Scientist: The target is the RNA-binding protein KhpA from Clostridia: MADLNKLLTDISRSIVDDPDGVTVTEISNENGTVCFELNVSENDVGKVIGRHGRIAKAIRMVMKAAASTEGKRVSVDIR

The starting binder is a nanobody, numbered sequentially along its chain: DVQLVESGGGLVQPGGSLRLSCAASESYLSPYVMAWYRQGPGEQRELVAVIIPSGRAVYADSVKGRFTISRDNAKNMVYLLMSNLRPEDTAVYYCNRFMGGPWGQGTQVTVSS

Structure prediction before any mutation:
């Protein structure tokens, strides 16, 4: 279960300039849906979003695939 | 100097297996999330599998259970073992950093009877 938190953390740390600024908080986990809040350093927000949101979309696609393997749905809120 | 070279593709019958390899120049892979992508005829490039530095893998639904991504950081290699291949798996396969670039030439996989 902590595997989804660690996965999102590891992926995000691989993308940003400040890995220590990455935090992932589980804000809910009900009815088979896990919701995460991803926080990054102010200068890294653009890197996690990407041009036209491409990076955020890719992150969400990977998280969706991983959650599906565990029979869950996932939502990622990037702050 | 830093290049990704894909190899191991070929022509295979449905149900067959292939092992793709991705070689990088020195120390390229170790800290990064690596991925395999594929692009079929007239299609956009799509993500197939992702592997993080610790070795955890995530797969697209279309290949889950049939493909296995792995990495050997000491040798700067990433692999994709493809089993139970289907005609729909026909594509050029590319290795890269997750959301990285530039792209190599890829390796062609053709699944046809």
């Amino acid at each position: 279960m902590a595997d989804l938190n660690k996965l999102l953390t590891d992926i995000s740390r691989s993308i940003v300039d400040d890995p220590d600024g990455v935090t992932v908080t589980e804000i809910s986990n009900e009815n088979g849906t896990v919701c995460f809040e991803l926080n990054v350093s102010e200068n890294d927000v653009g890197k996690v979003i990407g041009r036209h949101g491409r990076i955020a979309k890719a992150i969400r696609m990977v998280m969706k695939a991983a959650a599906s393997t565990e029979g869950k749905r996932v939502s990622v809120d990037i702050r | 100097d830093v290049q990704l070279v894909e190899s191991g593709g070929g022509l295979v019958q449905p149900g067959g297996s292939l092992r793709l390899s991705c070689a990088a120049s020195e120390s390229y892979l170790s800290p990064y999330v690596m991925a395999w992508y594929r692009q079929g005829p007239g299609e956009q490039r799509e993500l197939v599998a992702v592997i993080i530095p610790s070795g955890r893998a995530v797969y697209a639904d279309s290949v889950k259970g049939r493909f296995t991504i792995s990495r050997d950081n000491a040798k700067n290699m990433v692999y994709l073992l493809m089993s139970n291949l289907r005609p729909e798996d026909t594509a050029v396969y590319y290795c890269n950093r997750f959301m990285g670039g530039p792209w190599g030439q890829g390796t062609q996989v053709t699944v046809s009877s």

Colleague: All structures and mutation effects here are inferred from computational predictions, not measured.

Scientist: What would you expect Val33 to Ile and Arg56 to Tyr in the binder to do to binding strength?

Colleague: They are predicted to weaken it. In the starting design, our reference, Val33 in CDR1 touches target Ile11 and Ser14. Arg56 in CDR2 hydrogen-bonds to the backbone of target Asp3 and forms a salt bridge with Glu70. The mutant has no reliable placement. Losing arginine's charge may matter, but the two mutations cannot be separated here.

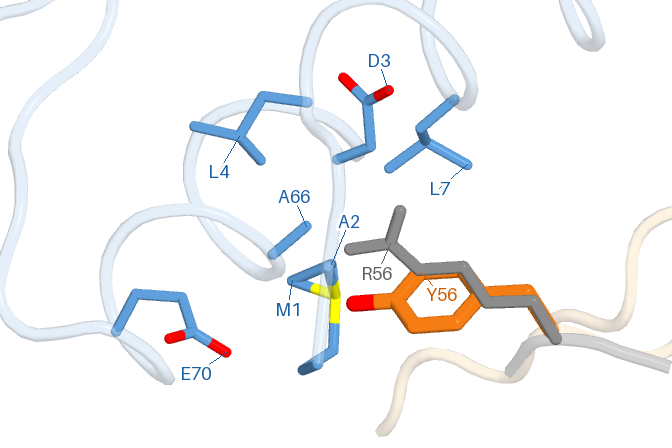
Arg56 to Tyr, with the old side chain gray, the new one orange, and target residues including Asp3, Leu7 and Glu70 blue. The close-ups each come from a single predicted structure, whose polar contacts are dashed; only those that persist from model to model count as bonds in the text.

Scientist: What happens to binding when the binder carries Tyr32 to Ser and Arg56 to Gly?

Colleague: Predicted binding deteriorates, and no convincing pose emerges. Tyr32 only grazes target Ser14, whereas glycine removes the whole side chain that reaches target Asp3 and Glu70. That makes position 56 the likelier cause, though this is an inference.

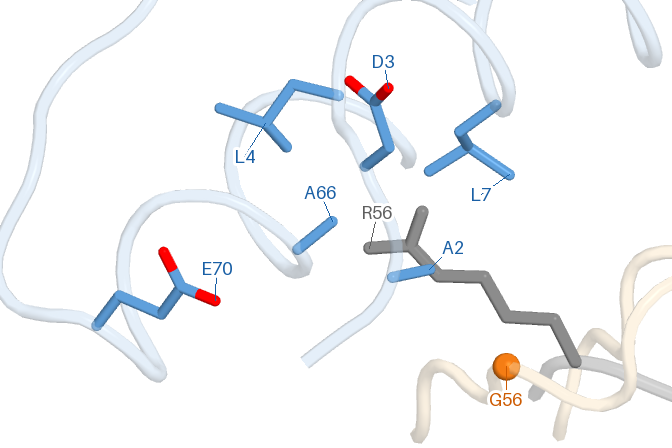
Arg56 to Gly, near target Asp3, Leu7 and Glu70.

Scientist: Do Leu29 to Ile, Pro31 to Leu and Arg56 to Thr strengthen or weaken the complex?

Colleague: They weaken the modelled complex and leave its arrangement uncertain. In the reference, Leu29 has no lasting target contact and Pro31 just brushes target Ser14. Threonine is probably too short to replace arginine, and lacks its charge, but removing proline could also alter CDR1.

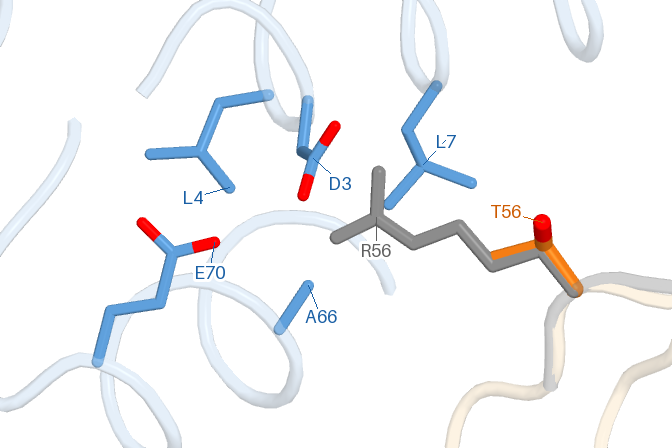
Arg56 to Thr, overlaid on the reference pose beside target Asp3, Leu7 and Glu70.

Scientist: How does a mutant with Tyr32 to Phe, Val33 to Gln and Arg56 to Ala compare with the reference?

Colleague: It is expected to underperform, and cannot be placed with confidence. Glutamine puts a polar amide where valine meets hydrophobic target Ile11, alanine cannot form the salt bridge, and phenylalanine drops a hydroxyl. Any of these could contribute.

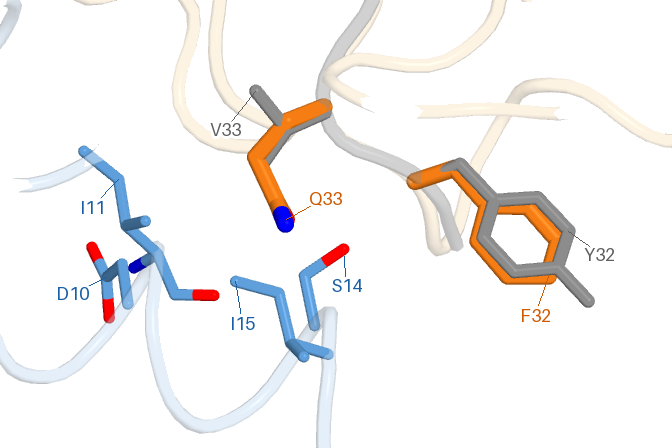
Val33 to Gln and Tyr32 to Phe, overlaid on the reference pose beside target Asp10, Ile11, Ser14 and Ile15.

Scientist: What would you expect Val33 to Leu alone to do, if anything?

Colleague: Weaken binding, according to the prediction. Valine rests against target Ile11 and Ser14, with a backbone hydrogen bond to the serine, while the mutant has no dependable pose. Both side chains are hydrophobic, so size or branching seems to matter here.

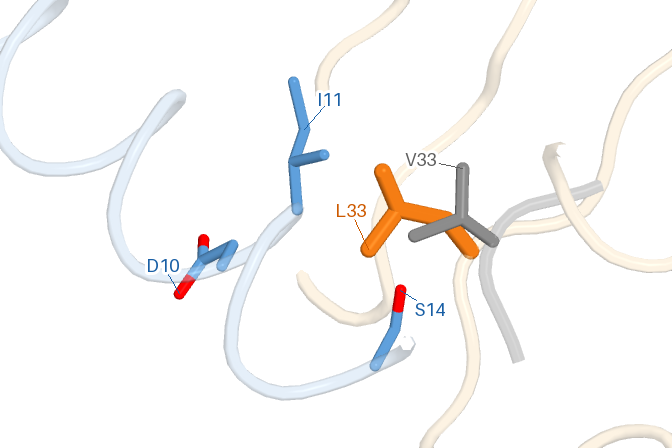
Val33 to Leu, near target Asp10, Ile11 and Ser14.

Scientist: What happens to binding with Val58 to Gln?

Colleague: Predicted binding stays about level, so the reference stands. Valine in CDR2 contacts target Val62 and Ala65, while glutamine meets target Met61, Lys64 and Ala65 in a shifted pose. Binder Val33 now reaches target Val62, binder Leu47 meets target Ala58, and binder Gln44 hydrogen-bonds to target Arg54. The rearrangement may compensate for losing valine's fit.

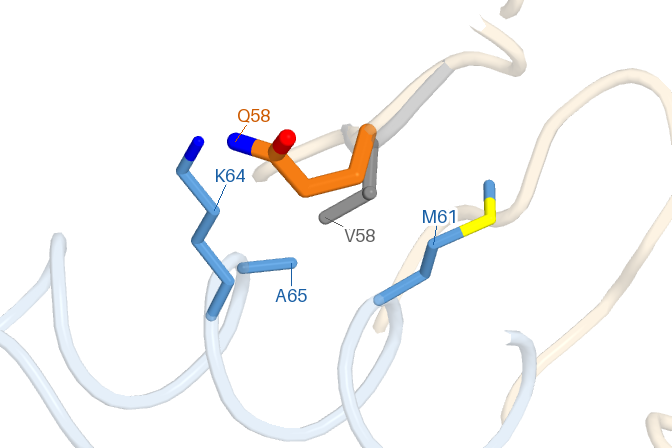
Val58 to Gln, with the old binder overlaid on the new pose beside target Met61, Lys64 and Ala65.

Scientist: Do Leu29 to Ile, Tyr32 to Lys and Ile52 to Leu strengthen or weaken the complex?

Colleague: They strengthen it in the prediction, and this mutant becomes the reference. Ile52 in CDR2 scarcely reaches target Leu7, Asp10 and Ile11, whereas leucine settles against them, although binder Val58 loses target Ala65. Neither Ile29 nor Lys32 holds a steady contact. Leucine's branching, farther from the backbone, may suit this helical surface, but all three mutations share the result.

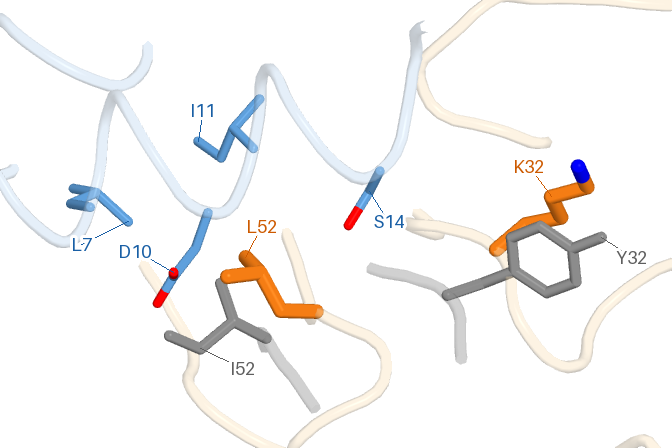
Ile52 to Leu and Tyr32 to Lys, with target Leu7, Asp10, Ile11 and Ser14.

Scientist: How do Ile29 to Leu, Leu52 to Gln and Met99 to Phe fare against that reference?

Colleague: The mutant is predicted to underperform. Gln52 keeps target Leu7 and Asp10, hydrogen-bonding to the latter, but loses Ile11. In CDR3, Phe99 keeps target Ile15 and Ile55 and trades Lys47 for Ala58 and Ile59. Position 29 still makes no steady contact. Binder Val33 gains target Asp10 and Ile11, but binder Arg56 loses target Leu7 and its bond to the Asp3 backbone. The losses apparently outweigh the added packing.

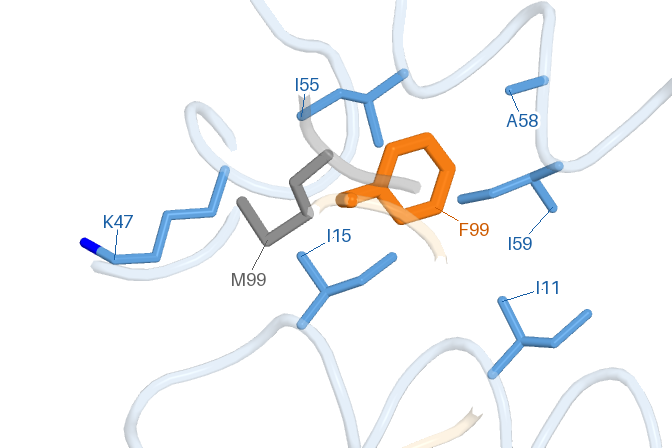
Met99 to Phe, near target Ile15, Lys47, Ile55, Ala58 and Ile59.

Scientist: What would you expect Tyr59 to His to do to binding strength?

Colleague: It is predicted to strengthen it, so His59 is carried forward. Either residue only skims target Ala65, which does not explain the gain. Binder Val33 picks up packing against target Ser14, and binder Val58 regains target Ala65, suggesting an indirect effect on how the loops sit.

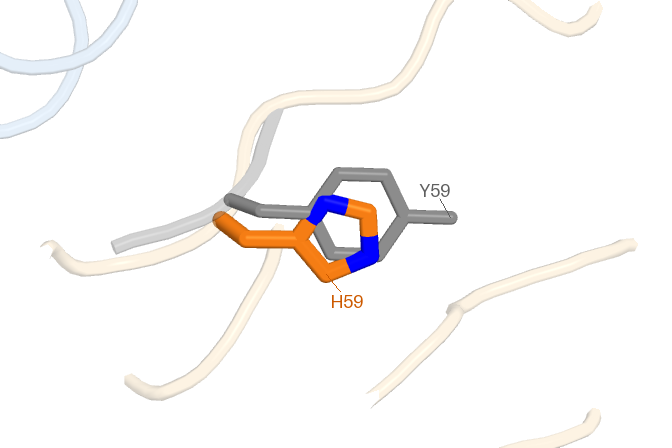
Tyr59 to His, with no target residue close enough to be drawn.

Scientist: What happens when the binder carries Val58 to Tyr?

Colleague: Computed binding deteriorates sharply. Valine nestles among target Leu7, Val62, Ala65 and Ala66, and tyrosine keeps all but Ala65. Binder Arg56 loses target Leu7 and the Asp3 backbone, and binder Lys64 loses its hydrogen bond to the target Ala65 backbone. A new salt bridge from binder Asp61 to target Lys64 does not compensate. The bulky ring probably pushes neighboring contacts apart.

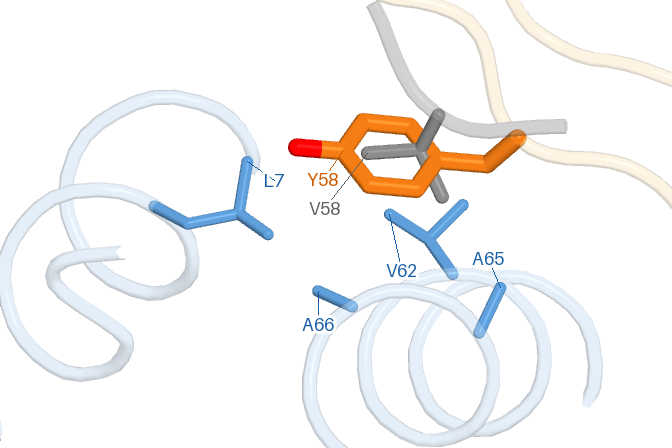
Val58 to Tyr, among target Leu7, Val62, Ala65 and Ala66.

Scientist: Do Met34 to Leu and Met99 to Glu strengthen or weaken the complex?

Colleague: They strengthen the modelled complex, and both join the reference. Position 34 has no stable target contact before or after. Met99 touches target Ile15 and Lys47, while glutamate keeps only Ile15, so no salt bridge explains the gain. Binder Lys32 gains a hydrogen bond to the target Ser14 backbone, and binder Val33 gains target Ile11. Either mutation might help seat CDR1.

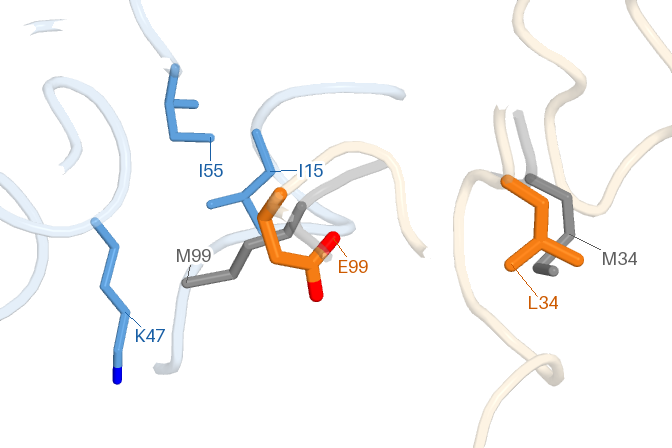
Met99 to Glu and Met34 to Leu, with target Ile15, Lys47 and Ile55.

Scientist: How does Glu99 to Leu compare with the reference?

Colleague: It is expected to underperform by a wide margin. Leucine leaves target Ile15 for Ile55 and Ala58. The contacts just gained by binder Lys32 and Val33 disappear, and binder Phe98 loses target Ile59. A hydrophobic side chain here may draw CDR3 toward another patch at the expense of the wider fit.

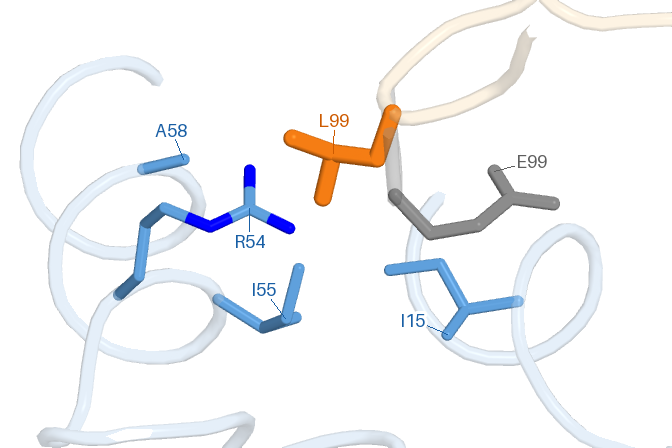
Glu99 to Leu, near target Ile15, Arg54, Ile55 and Ala58.

Scientist: What would you expect from Pro31 to Gly with Val50 to Ile?

Colleague: Stronger predicted binding, making this the new reference. In CDR2, Val50 touches target Val62, and isoleucine's extra carbon lets it reach Ile11 too, plausibly filling space between the helices. Gly31, like proline, only brushes target Ser14, but its flexibility could contribute. The gain comes even though binder Lys32 loses its bond to target Ser14 and binder Val33 loses target Ile11.

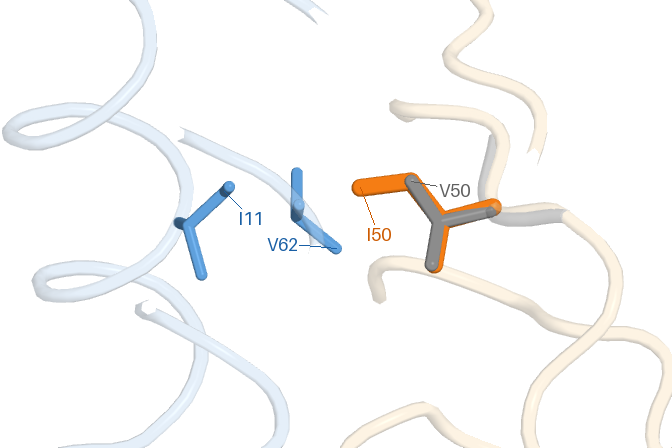
Val50 to Ile, beside target Ile11 and Val62.

Scientist: What happens to binding with Phe98 to Ser?

Colleague: It deteriorates greatly in the prediction. The CDR3 ring lies against target Ile11, Ile15, Ala58, Ile59 and Val62, and with serine no trustworthy pose remains. A small polar side chain presumably cannot cover this broad hydrophobic patch.

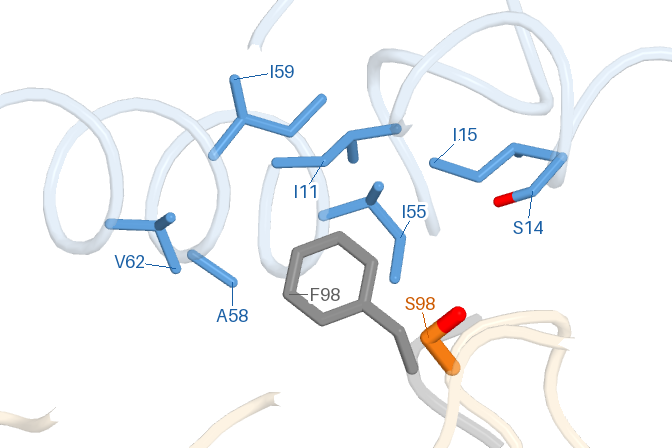
Phe98 to Ser, overlaid on the reference pose among target Ile11, Ile15, Ala58, Ile59 and Val62.

Scientist: Does Leu52 to Ile strengthen or weaken the complex?

Colleague: It is predicted to weaken it. Leucine contacts target Leu7 and Asp10, while isoleucine keeps only Asp10. Since the two are isomers, this isolated reversal points to shape, with leucine better able to reach target Leu7.

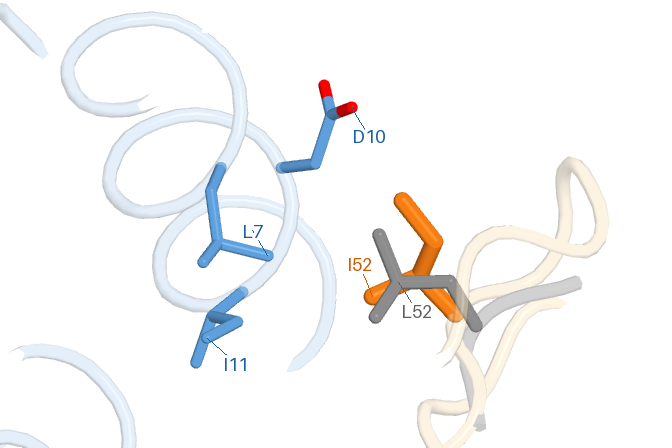
Leu52 to Ile, near target Leu7, Asp10 and Ile11.

Scientist: How does Arg56 to Trp with Val58 to Phe compare with the reference?

Colleague: It is computed to fall far short, with no settled pose. In the reference, Arg56 makes a salt bridge with target Asp3, hydrogen-bonds to its backbone and lies against Leu7. Val58 fits among target Leu7, Val62 and Ala66. The aromatic pair removes the charge and probably crowds this site.

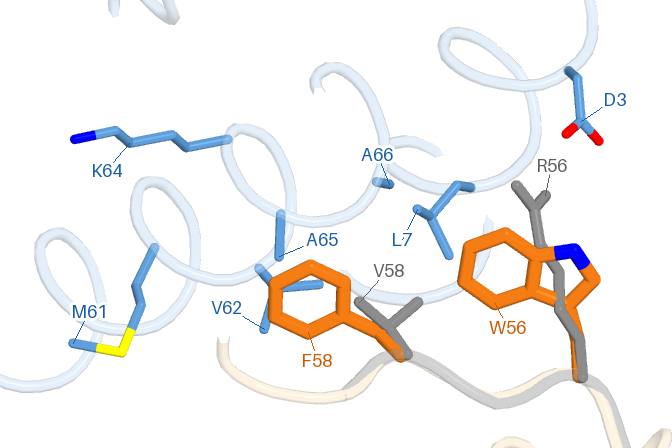
Arg56 to Trp and Val58 to Phe, overlaid on the reference pose near target Asp3, Leu7, Val62 and Ala66.

Scientist: What would you expect Arg56 to Ser with Val58 to Asn to do?

Colleague: Weaken predicted binding severely, again without a reliable placement. Serine lacks the reach and charge to pair with target Asp3, and asparagine brings a polar amide to valine's hydrophobic site. Avoiding bulk is apparently not enough, though neither mutation is isolated.

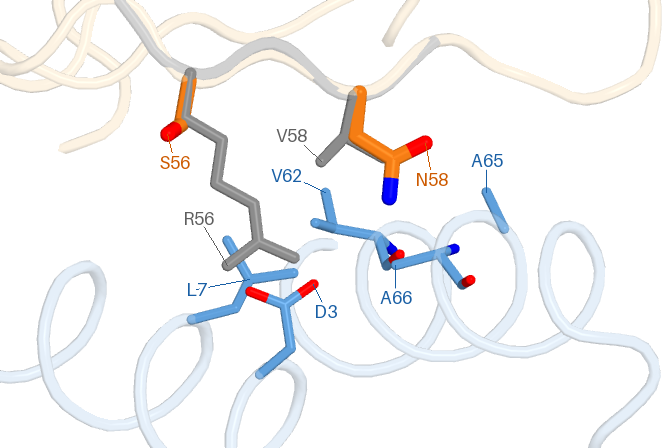
Arg56 to Ser and Val58 to Asn, overlaid on the reference pose near target Asp3, Leu7, Val62 and Ala66.

Scientist: Which design comes out best overall?

Colleague: The one carrying Leu29 to Ile, Pro31 to Gly, Tyr32 to Lys, Met34 to Leu, Val50 to Ile, Ile52 to Leu, Tyr59 to His and Met99 to Glu. It has a confidently modelled interface and is predicted to bind far better than the starting design: DVQLVESGGGLVQPGGSLRLSCAASESYISGKVLAWYRQGPGEQRELVAIILPSGRAVHADSVKGRFTISRDNAKNMVYLLMSNLRPEDTAVYYCNRFEGGPWGQGTQVTVSS

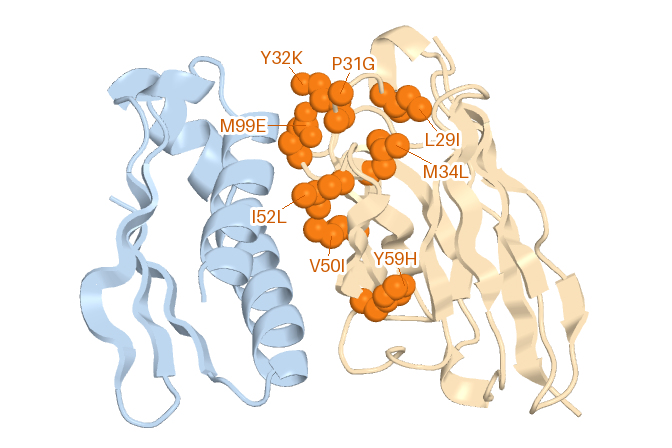
The whole final complex, with the target pale blue, the binder pale orange and side chains that differ from the start as orange spheres.

Scientist: So what does this target want from a binder?

Colleague: The predictions favor closely fitted hydrophobic side chains on its helices, supported by polar contacts. Binder Phe98 covers the patch around target Ile11, Ile15 and Val62. Binder Ile50 spans target Ile11 and Val62, binder Leu52 reaches target Leu7 and Asp10, and compact binder Val58 sits among target Leu7, Val62 and Ala66.

For polar contacts, they favor a long, positive Arg56 facing target Asp3, although it is only ever replaced alongside other mutations. The binder's framework Lys64, never varied, hydrogen-bonds to target Ser68, Thr69 and the Ala65 backbone. At binder position 99, beside target Ile15, glutamate is strongly preferred to leucine.

They disfavor a small polar residue at binder position 98, aromatic bulk at 58, isoleucine at 52 and, in the starting design, leucine at 33. New contacts are best judged by what they do to the rest of the interface, since extra packing in one place can accompany weaker predicted binding overall.